# An Antibody Fv Against a DUF503 Protein

Our target is a DUF503 domain-containing protein from the Terrabacteria group. The site is a largely helical surface, rich in charged side chains and bordered by strands and loops.

Here is the target: MVETTVRAIVGLLSVDLFISDALTLKDRRRVVKSLLDRLANRHNVAVADLGPDRANQATLAVTTVANEESHVHRVLDAALRLIKSEPRAVCESSSIEII

And here is the starting antibody Fv: VH: QVQLKESGPGLVAPSQSLSITCTVSGFSLSTYSVNWVRQPPEKGLEWLGMIFSVGRTFYNSALKSRLSITKDNSKSQVFLKMNSLQTDDTARYYCAMLDFLDDEDYWGQGTLVTVSA VL: NIMMTQSPSSLAVSAGEKVTMSCKSSQSLFLITEKKYQLAWYQQKPGQSPKLLIYWASTRFSGVPDRFTGSGSGTDFTLTINSVQTEDLAVYYCHQYFNKSTFGGGTKLEIK

Backbone model:
């Protein structure tokens, strides 16, 4: 008898960004929206802009779910690489955790 | 350009510990994982373990009690330690960056470790 | 560990012939959230490091000639070389990355 166990493993990537040339909230929104759209289009992730409501700062959240922990790590590593490839922003800190 | 290079002791006596360093360039250990794989002479490939960006490790269950993988992101180095060596641990040891989400496959040339009295 | 079994252990063919080799896993390699089989094929030529040919069971790695084709599902996977070239002399390994990682025992291809 073969038994299948379904596991849900959730990971969270948190990134603090400095948006070096943003002078207005419109400037900020342009960069952040572009990043969130690319993340959601490229990877099986849910994304959020956590604020603050300031022109040159952003905290982004990226979450993914899978049935193998190593795959969760693969996806979030790839998501972080995408964020770090953005020339309009500098990643000041990042963390990945399994919830 | 992406490169990985293994550096090891060459010859090790039985019961001693093995330490191998993988020095990487062209990519960051803060966002990429690294795998360790060995190959005994004229035999197949055996996966040993891996380490992800945040330091989470996974090991071959048959070898887990003897293995430790660590890294130093600032030095671009990944370390493999294996305890209690036997003669059948003689193999070429590779480090590799394997990332199928970004279509990446890079291997070092491997370093031969011989376990002999 | 997920067990990976390859067959045959070796074979020899003439250049231009079609070659098929098998890889079987002890459990399904289908990752439901990606809808992809977590199986790769590697080529290792004498004296060289392994090189990736196929991942996700059927996706050809960049630069790999189209004569290399991966197929299969569930636990049964096949690598096919449609018209073998002399430079295809190598050992071929399947590799699961669904849970941790496991290589198969390899299939040695020789050219007559």

Every structure and binding outcome we discuss is a computer prediction, not a measurement. Numbering is sequential along each chain, and antibody residues are labelled heavy-chain or light-chain. Each mutant is built from, and compared with, the best design so far, which I call the template.

At the outset, the heavy chain lies along target residues E69 to K84 and reaches target I96, while the light chain meets target A66, E68 and H71.

## CDR-H2 and the helical face

Let's begin with heavy-chain V54S and R56T, both in CDR-H2, and light-chain E34L in CDR-L1. The mutant is computed to be unfavorable. Threonine stays against target H73 but cannot replace arginine's salt bridge to E69, and serine only grazes target I96, where valine rested. Leucine still meets target H71, without glutamate's hydrogen bond. Any of these losses could contribute, and the starting design remains the template.

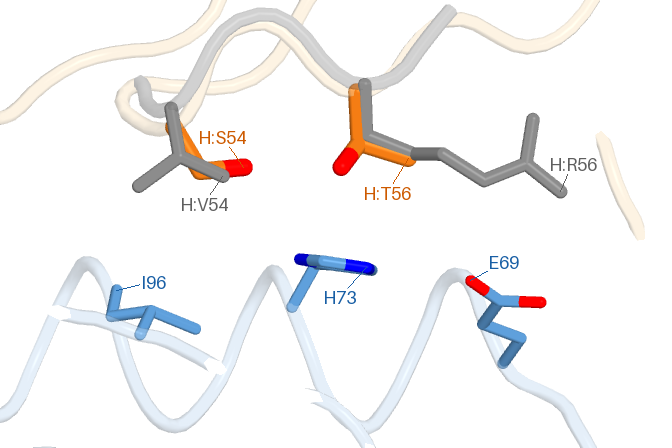
Heavy-chain R56T and V54S near target E69, H73 and I96, with old side chains gray, new ones orange and target residues blue. Each close-up shows one of several predicted models, with close polar atoms joined by dashes; the text follows the consensus of the predictions, so the two can differ.

Now take heavy-chain R56T and D99A with light-chain L31F, a combination computed to be strongly unfavorable. The bridge to target E69 goes again, and alanine in CDR-H3 gives up the bridge to target R81. Phenylalanine adds target A66 to leucine's contact with H71, which apparently does not make up for the missing charge pairs.

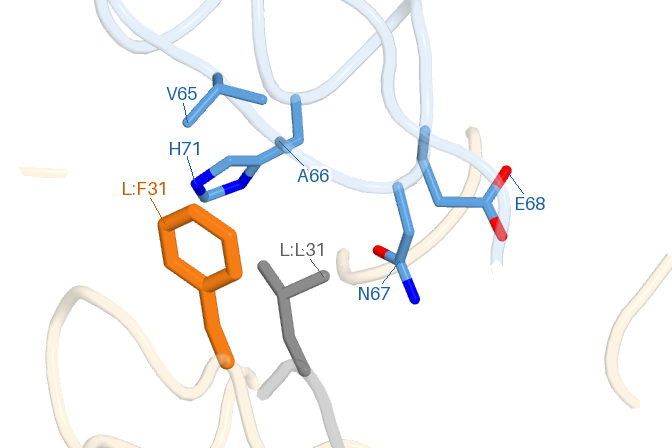
Light-chain L31F beside target A66 and H71.

Pairing heavy-chain F52Y with light-chain F98H is computed to be highly unfavorable. Tyrosine hydrogen-bonds to the backbone of target S70 but loses phenylalanine's contact with R74. Histidine, in CDR-L3, adds a hydrogen bond to target E68. Meanwhile, the backbone of heavy-chain S53 releases target D77. Notice that new hydrogen bonds can arrive at the expense of existing contacts.

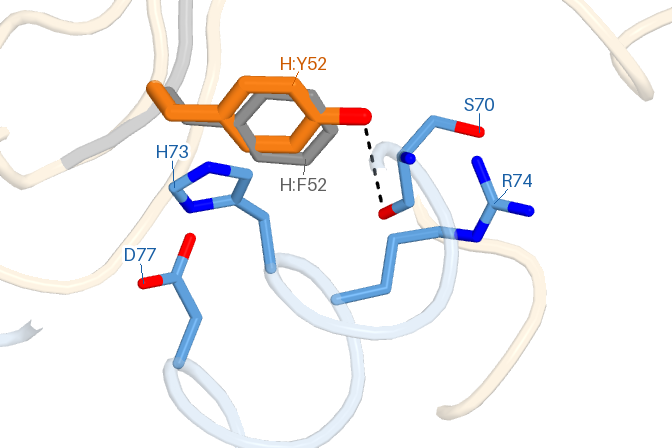
Heavy-chain F52Y among target S70, H73, R74 and D77.

With heavy-chain R56K and L101F, the computed result is unfavorable. Lysine preserves the bridge to target E69. In CDR-H3, phenylalanine keeps target R74 and V75, reaches H43 and A78, and bonds through its backbone to R42. Those contacts do not explain the result, though heavy-chain T31 does slip off target L80 and K84.

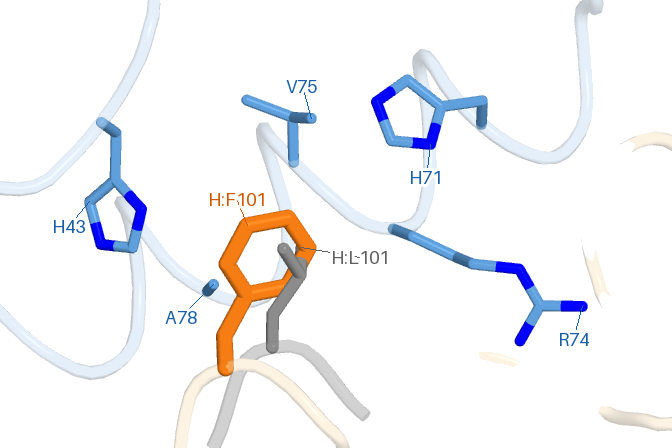
Heavy-chain L101F with target H43, R74, V75 and A78.

Next come heavy-chain S33R and R56W, computed to be very unfavorable. No reliable placement emerges, so we can reason only from the template. There, the CDR-H1 serine skims target D77 and the arginine pairs with target E69. Added bulk may crowd the helix, and tryptophan has no charge to offer.

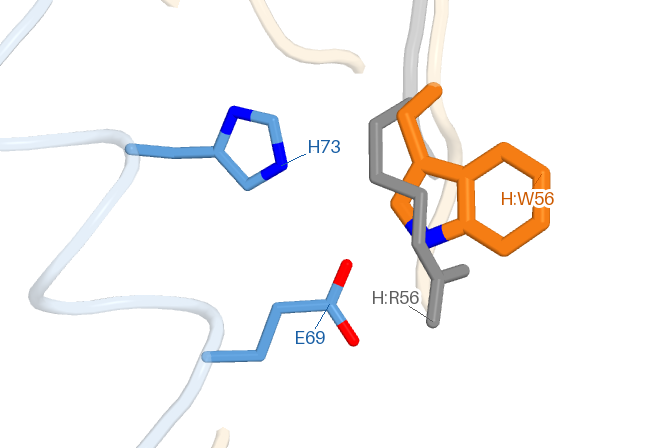
Heavy-chain R56W near target E69 and H73, with the mutant laid onto the template's pose.

What about heavy-chain V54A and F58V? This mutant is computed to be unfavorable by a wide margin. Alanine hardly reaches target I96, and the new valine loses the aromatic ring's contacts with target E69 and S70. The backbone bond from heavy-chain S53 to target D77 also disappears. Shrinking both side chains probably leaves CDR-H2 poorly supported.

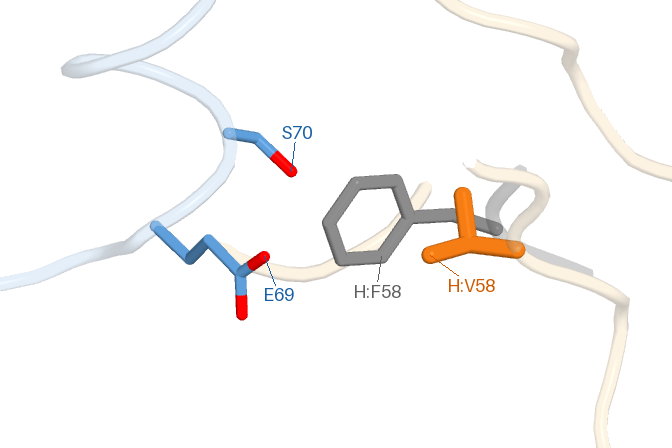
Heavy-chain F58V opposite target E69 and S70.

Heavy-chain S53H and F58L together are computed to be strongly unfavorable. The bound arrangement is too uncertain to read. In the template, serine holds target D77 through both side chain and backbone, and a histidine ring may not fit so close an approach. Leucine's replacement of the ring over target E69 and S70 may matter too.

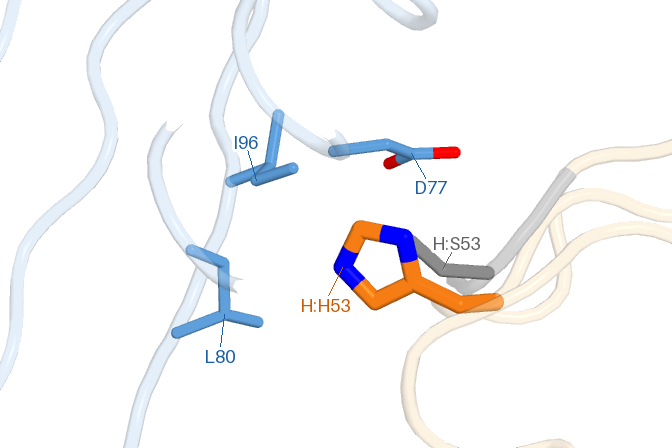
Heavy-chain S53H near target D77, L80 and I96.

## Along the helix, from target E68 to R81

We turn to heavy-chain R56N with light-chain L31Y and F98V, and the computed outcome is very unfavorable. Asparagine hydrogen-bonds to target H73 but forfeits the bridge to E69. Tyrosine gains a hydrogen bond to target H71 while light-chain E34 loses its own, and valine only brushes target E68, where phenylalanine sat. Heavy-chain D102 also loses its bridge to target R42, so the cost may be spread widely.

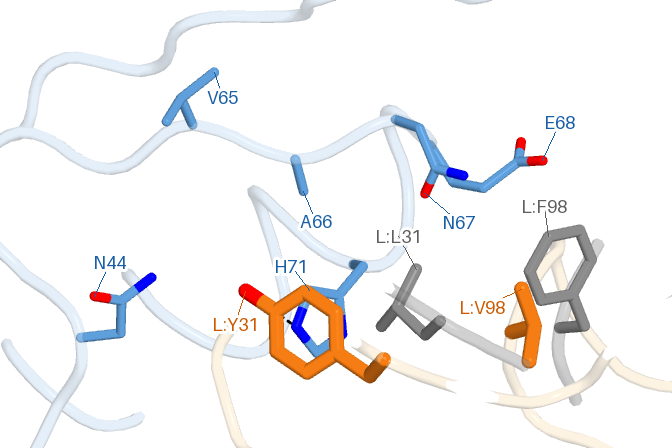
Light-chain L31Y and F98V around target A66, N67, E68 and H71.

Heavy-chain Y32A plus L98W is computed to be unfavorable. In CDR-H1, tyrosine lies against target R81, a common arrangement for an aromatic ring and arginine, whereas alanine scarcely reaches it. The CDR-H3 tryptophan, like the leucine before it, makes no lasting target contact, so any effect it has is presumably indirect.

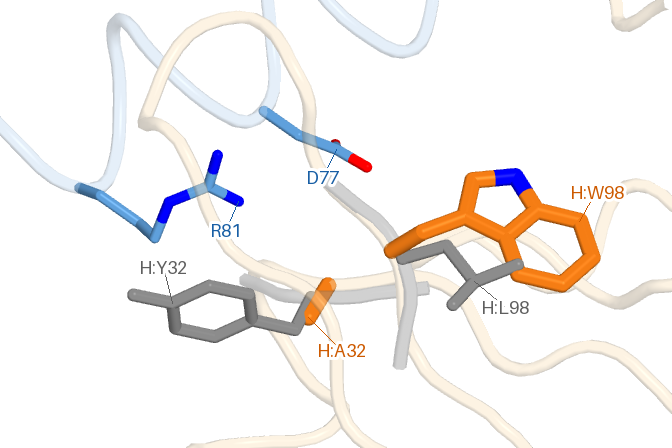
Heavy-chain Y32A and L98W with target D77 and R81.

For heavy-chain F52L with R56T, the computed effect is highly unfavorable. The mutant has no dependable pose to inspect. We do know that it removes the ring spanning target S70, H73 and R74, along with the charge facing E69, and these may jointly hold CDR-H2 in place. Our template is still the starting design.

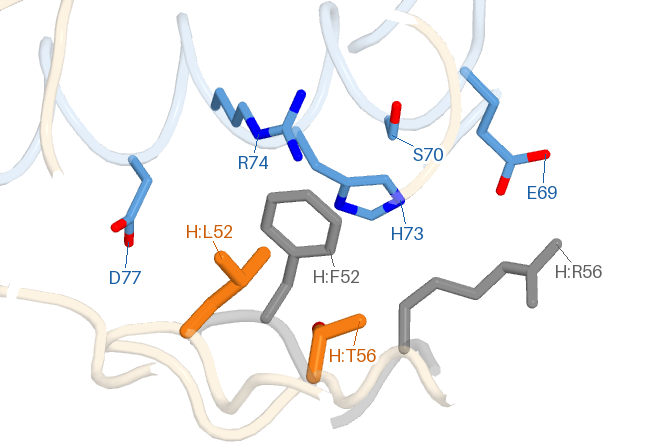
Heavy-chain F52L and R56T beside target E69, S70, H73 and R74.

## Where the helix meets the strand

Consider heavy-chain V54L and D102E with light-chain I31 in place of leucine, written L31I. This mutant is computed to be favorable. Where valine met only target I96, the longer leucine nestles against L80, S94, S95 and I96, spanning helix and strand. Glutamate keeps aspartate's bridge to target R81 but drops the one to R42. Isoleucine stays on target H71, while the backbones of neighboring light-chain F30 and I32 gain hydrogen bonds to target N67.

Fuller hydrophobic packing is an attractive explanation, but we cannot separate the contributions. All three changes enter the new template.

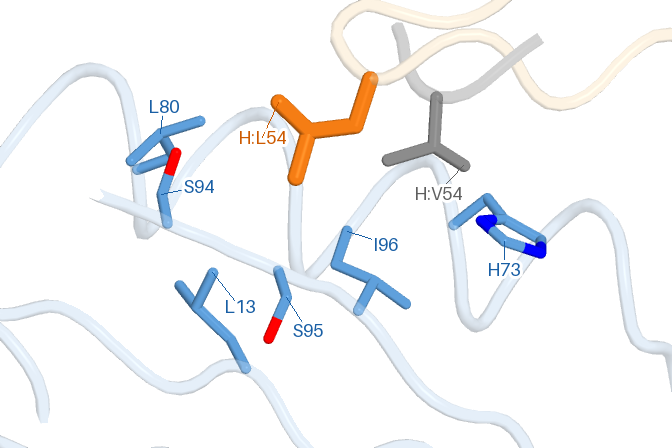
Heavy-chain V54L among target L80, S94, S95 and I96.

On this template, heavy-chain T31S and F52L with light-chain T33V are computed to be strongly unfavorable. Serine retains the backbone bond to target R81 but loses K84. Leucine touches only target H73, where phenylalanine also covered S70, R74 and D77. Valine settles more closely on target A66. Both mutants carrying heavy-chain F52L fare poorly, suggesting that this stretch of helix suits a broad, flat ring.

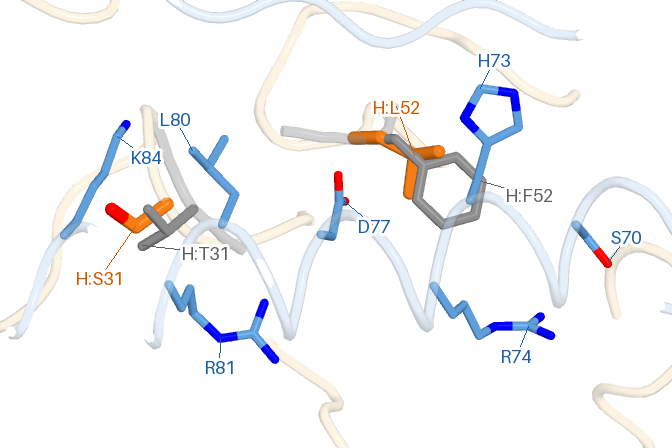
Heavy-chain T31S and F52L along target H73, R74, D77, R81 and K84.

Heavy-chain S53T and L54I, joined by light-chain F98Q, give a result computed to be very unfavorable. Threonine keeps the side-chain bond to target D77 but loses the backbone bond. Isoleucine meets target H73 and I96, abandoning L80, S94 and S95. Glutamine holds target E68 and S70 but loses N67. Both new heavy-chain residues branch close to the backbone, which may hinder the loop's fit.

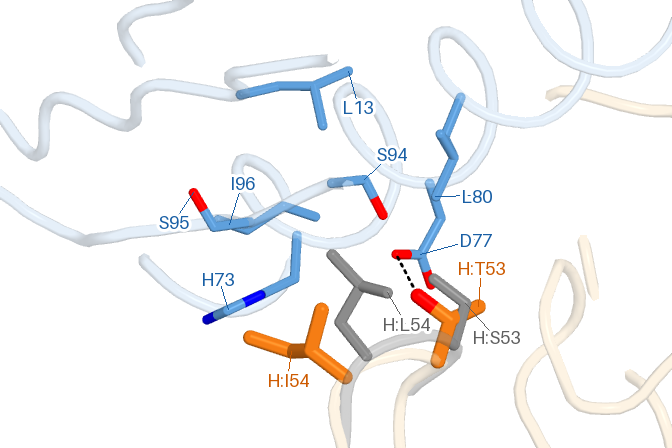
Heavy-chain L54I and S53T near target H73, D77, L80 and I96.

## Target R81 and the rim of the site

Now we have heavy-chain S30K and D99R with light-chain I31T, computed to be sharply unfavorable. The complex cannot be placed with confidence, but repulsion is a reasonable guess. Arginine replaces the aspartate paired with target R81, and lysine replaces a serine bonded to target K84. Threonine also offers target H71 less nonpolar surface than isoleucine does.

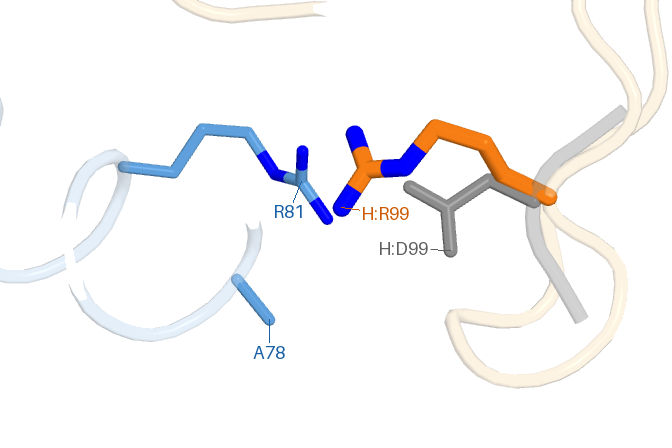
Heavy-chain D99R near target A78 and R81, with the mutant laid onto the template's pose.

Combine heavy-chain Y32N with light-chain Q38G and S101D, and the computed effect is about neutral. Asparagine trades ring contact with target R81 for a hydrogen bond. Glycine loses glutamine's bond to target H71, while aspartate in CDR-L3 bridges to target R74 from a previously unengaged position. Heavy-chain E104 takes over from heavy-chain E102 in pairing with target R81. Gains and losses seem to cancel, and the template stays.

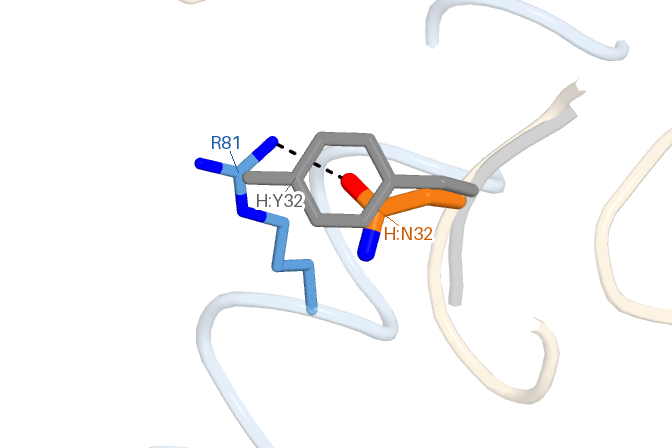
Heavy-chain Y32N beside target R81.

Heavy-chain F58M with light-chain T33S is computed to make little difference. Methionine keeps phenylalanine's contacts with target E69 and S70, though not H73, so a long, flexible side chain may be an adequate substitute. Serine, like threonine, only skirts the target around A66. Neither change is carried forward.

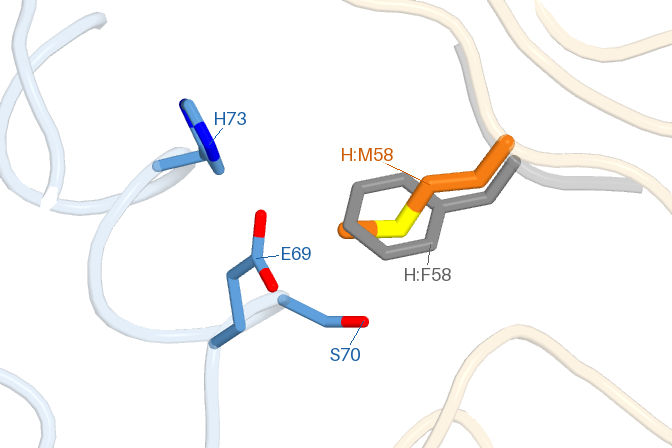
Heavy-chain F58M with target E69, S70 and H73.

The mutant carrying heavy-chain S30Y and light-chain T33M and F98K is computed to be unfavorable. Tyrosine loses serine's hydrogen bond to target K84. Methionine makes fuller contact with target N44, V65 and A66, but lysine loses phenylalanine's contact with target N67. The backbone bonds from light-chain F30 and I32 to that asparagine vanish too, perhaps outweighing the added packing.

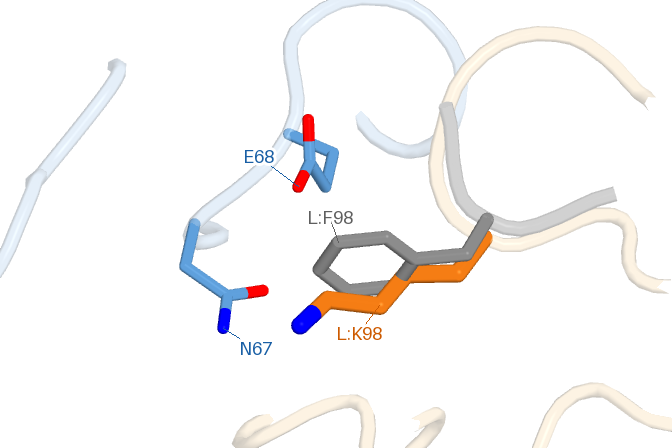
Light-chain F98K next to target N67 and E68.

Take heavy-chain Y32N with heavy-chain E104R. The pair is computed to be favorable, and both changes join the template. Asparagine again hydrogen-bonds to target R81 where tyrosine leaned against it. In CDR-H3, arginine replaces a glutamate with no lasting target contact and lies alongside that same R81, despite their like charges. Heavy-chain T31 regains target L80, and light-chain T33 closes onto target A66.

Arginines can stack, and nearby heavy-chain D99 and E102 might soften the repulsion. Still, the contacts do not fully explain the gain, and neither change is tested alone.

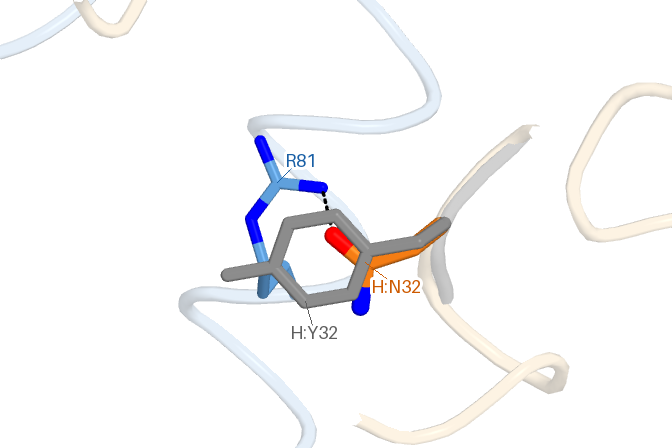
Heavy-chain Y32N facing target R81.

## The whole interface

The best design carries heavy-chain Y32N, V54L, D102E and E104R, plus light-chain L31I. It is computed to be far more favorable than the start, with a confidently predicted interface.

Here is its sequence: VH: QVQLKESGPGLVAPSQSLSITCTVSGFSLSTNSVNWVRQPPEKGLEWLGMIFSLGRTFYNSALKSRLSITKDNSKSQVFLKMNSLQTDDTARYYCAMLDFLEDRDYWGQGTLVTVSA VL: NIMMTQSPSSLAVSAGEKVTMSCKSSQSLFIITEKKYQLAWYQQKPGQSPKLLIYWASTRFSGVPDRFTGSGSGTDFTLTINSVQTEDLAVYYCHQYFNKSTFGGGTKLEIK

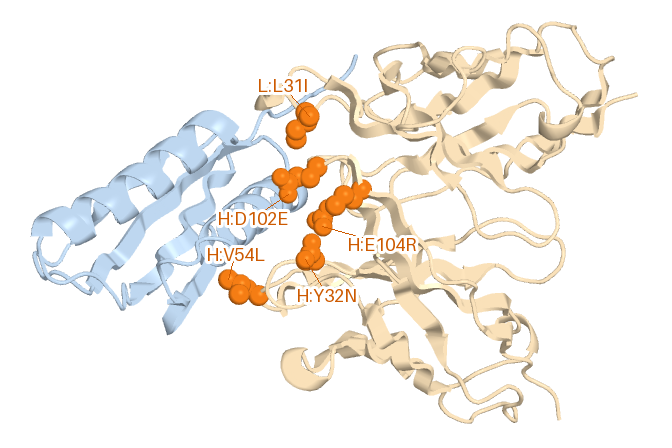
The final complex, with the target pale blue, the antibody pale orange and side chains that differ from the start as orange spheres.

So what does this target want? Because the changes come in groups, the lessons are inferences. In CDR-H2, the predictions favor heavy-chain F52 spread across the helix, a small heavy-chain S53 bonded to target D77, and heavy-chain L54 reaching between target L80 and I96. They also favor a positive charge at heavy-chain 56 opposite target E69, and a sizeable nonpolar residue, phenylalanine or methionine, at heavy-chain 58.

Around target R81, they favor acids at heavy-chain 99 and 102, accompanied by heavy-chain N32 and R104. On the light chain, the preferred arrangement has CDR-L1 backbone bonds to target N67, an aliphatic residue at light-chain 31 and a hydrogen-bonding glutamate at light-chain 34 against target H71, and light-chain F98 over target E68.

The predictions argue against removing the salt bridges from heavy-chain R56 and D99, trimming the nonpolar side chains of CDR-H2, or enlarging heavy-chain S53. Above all, they favor adding contacts only where the existing fit along the helix survives.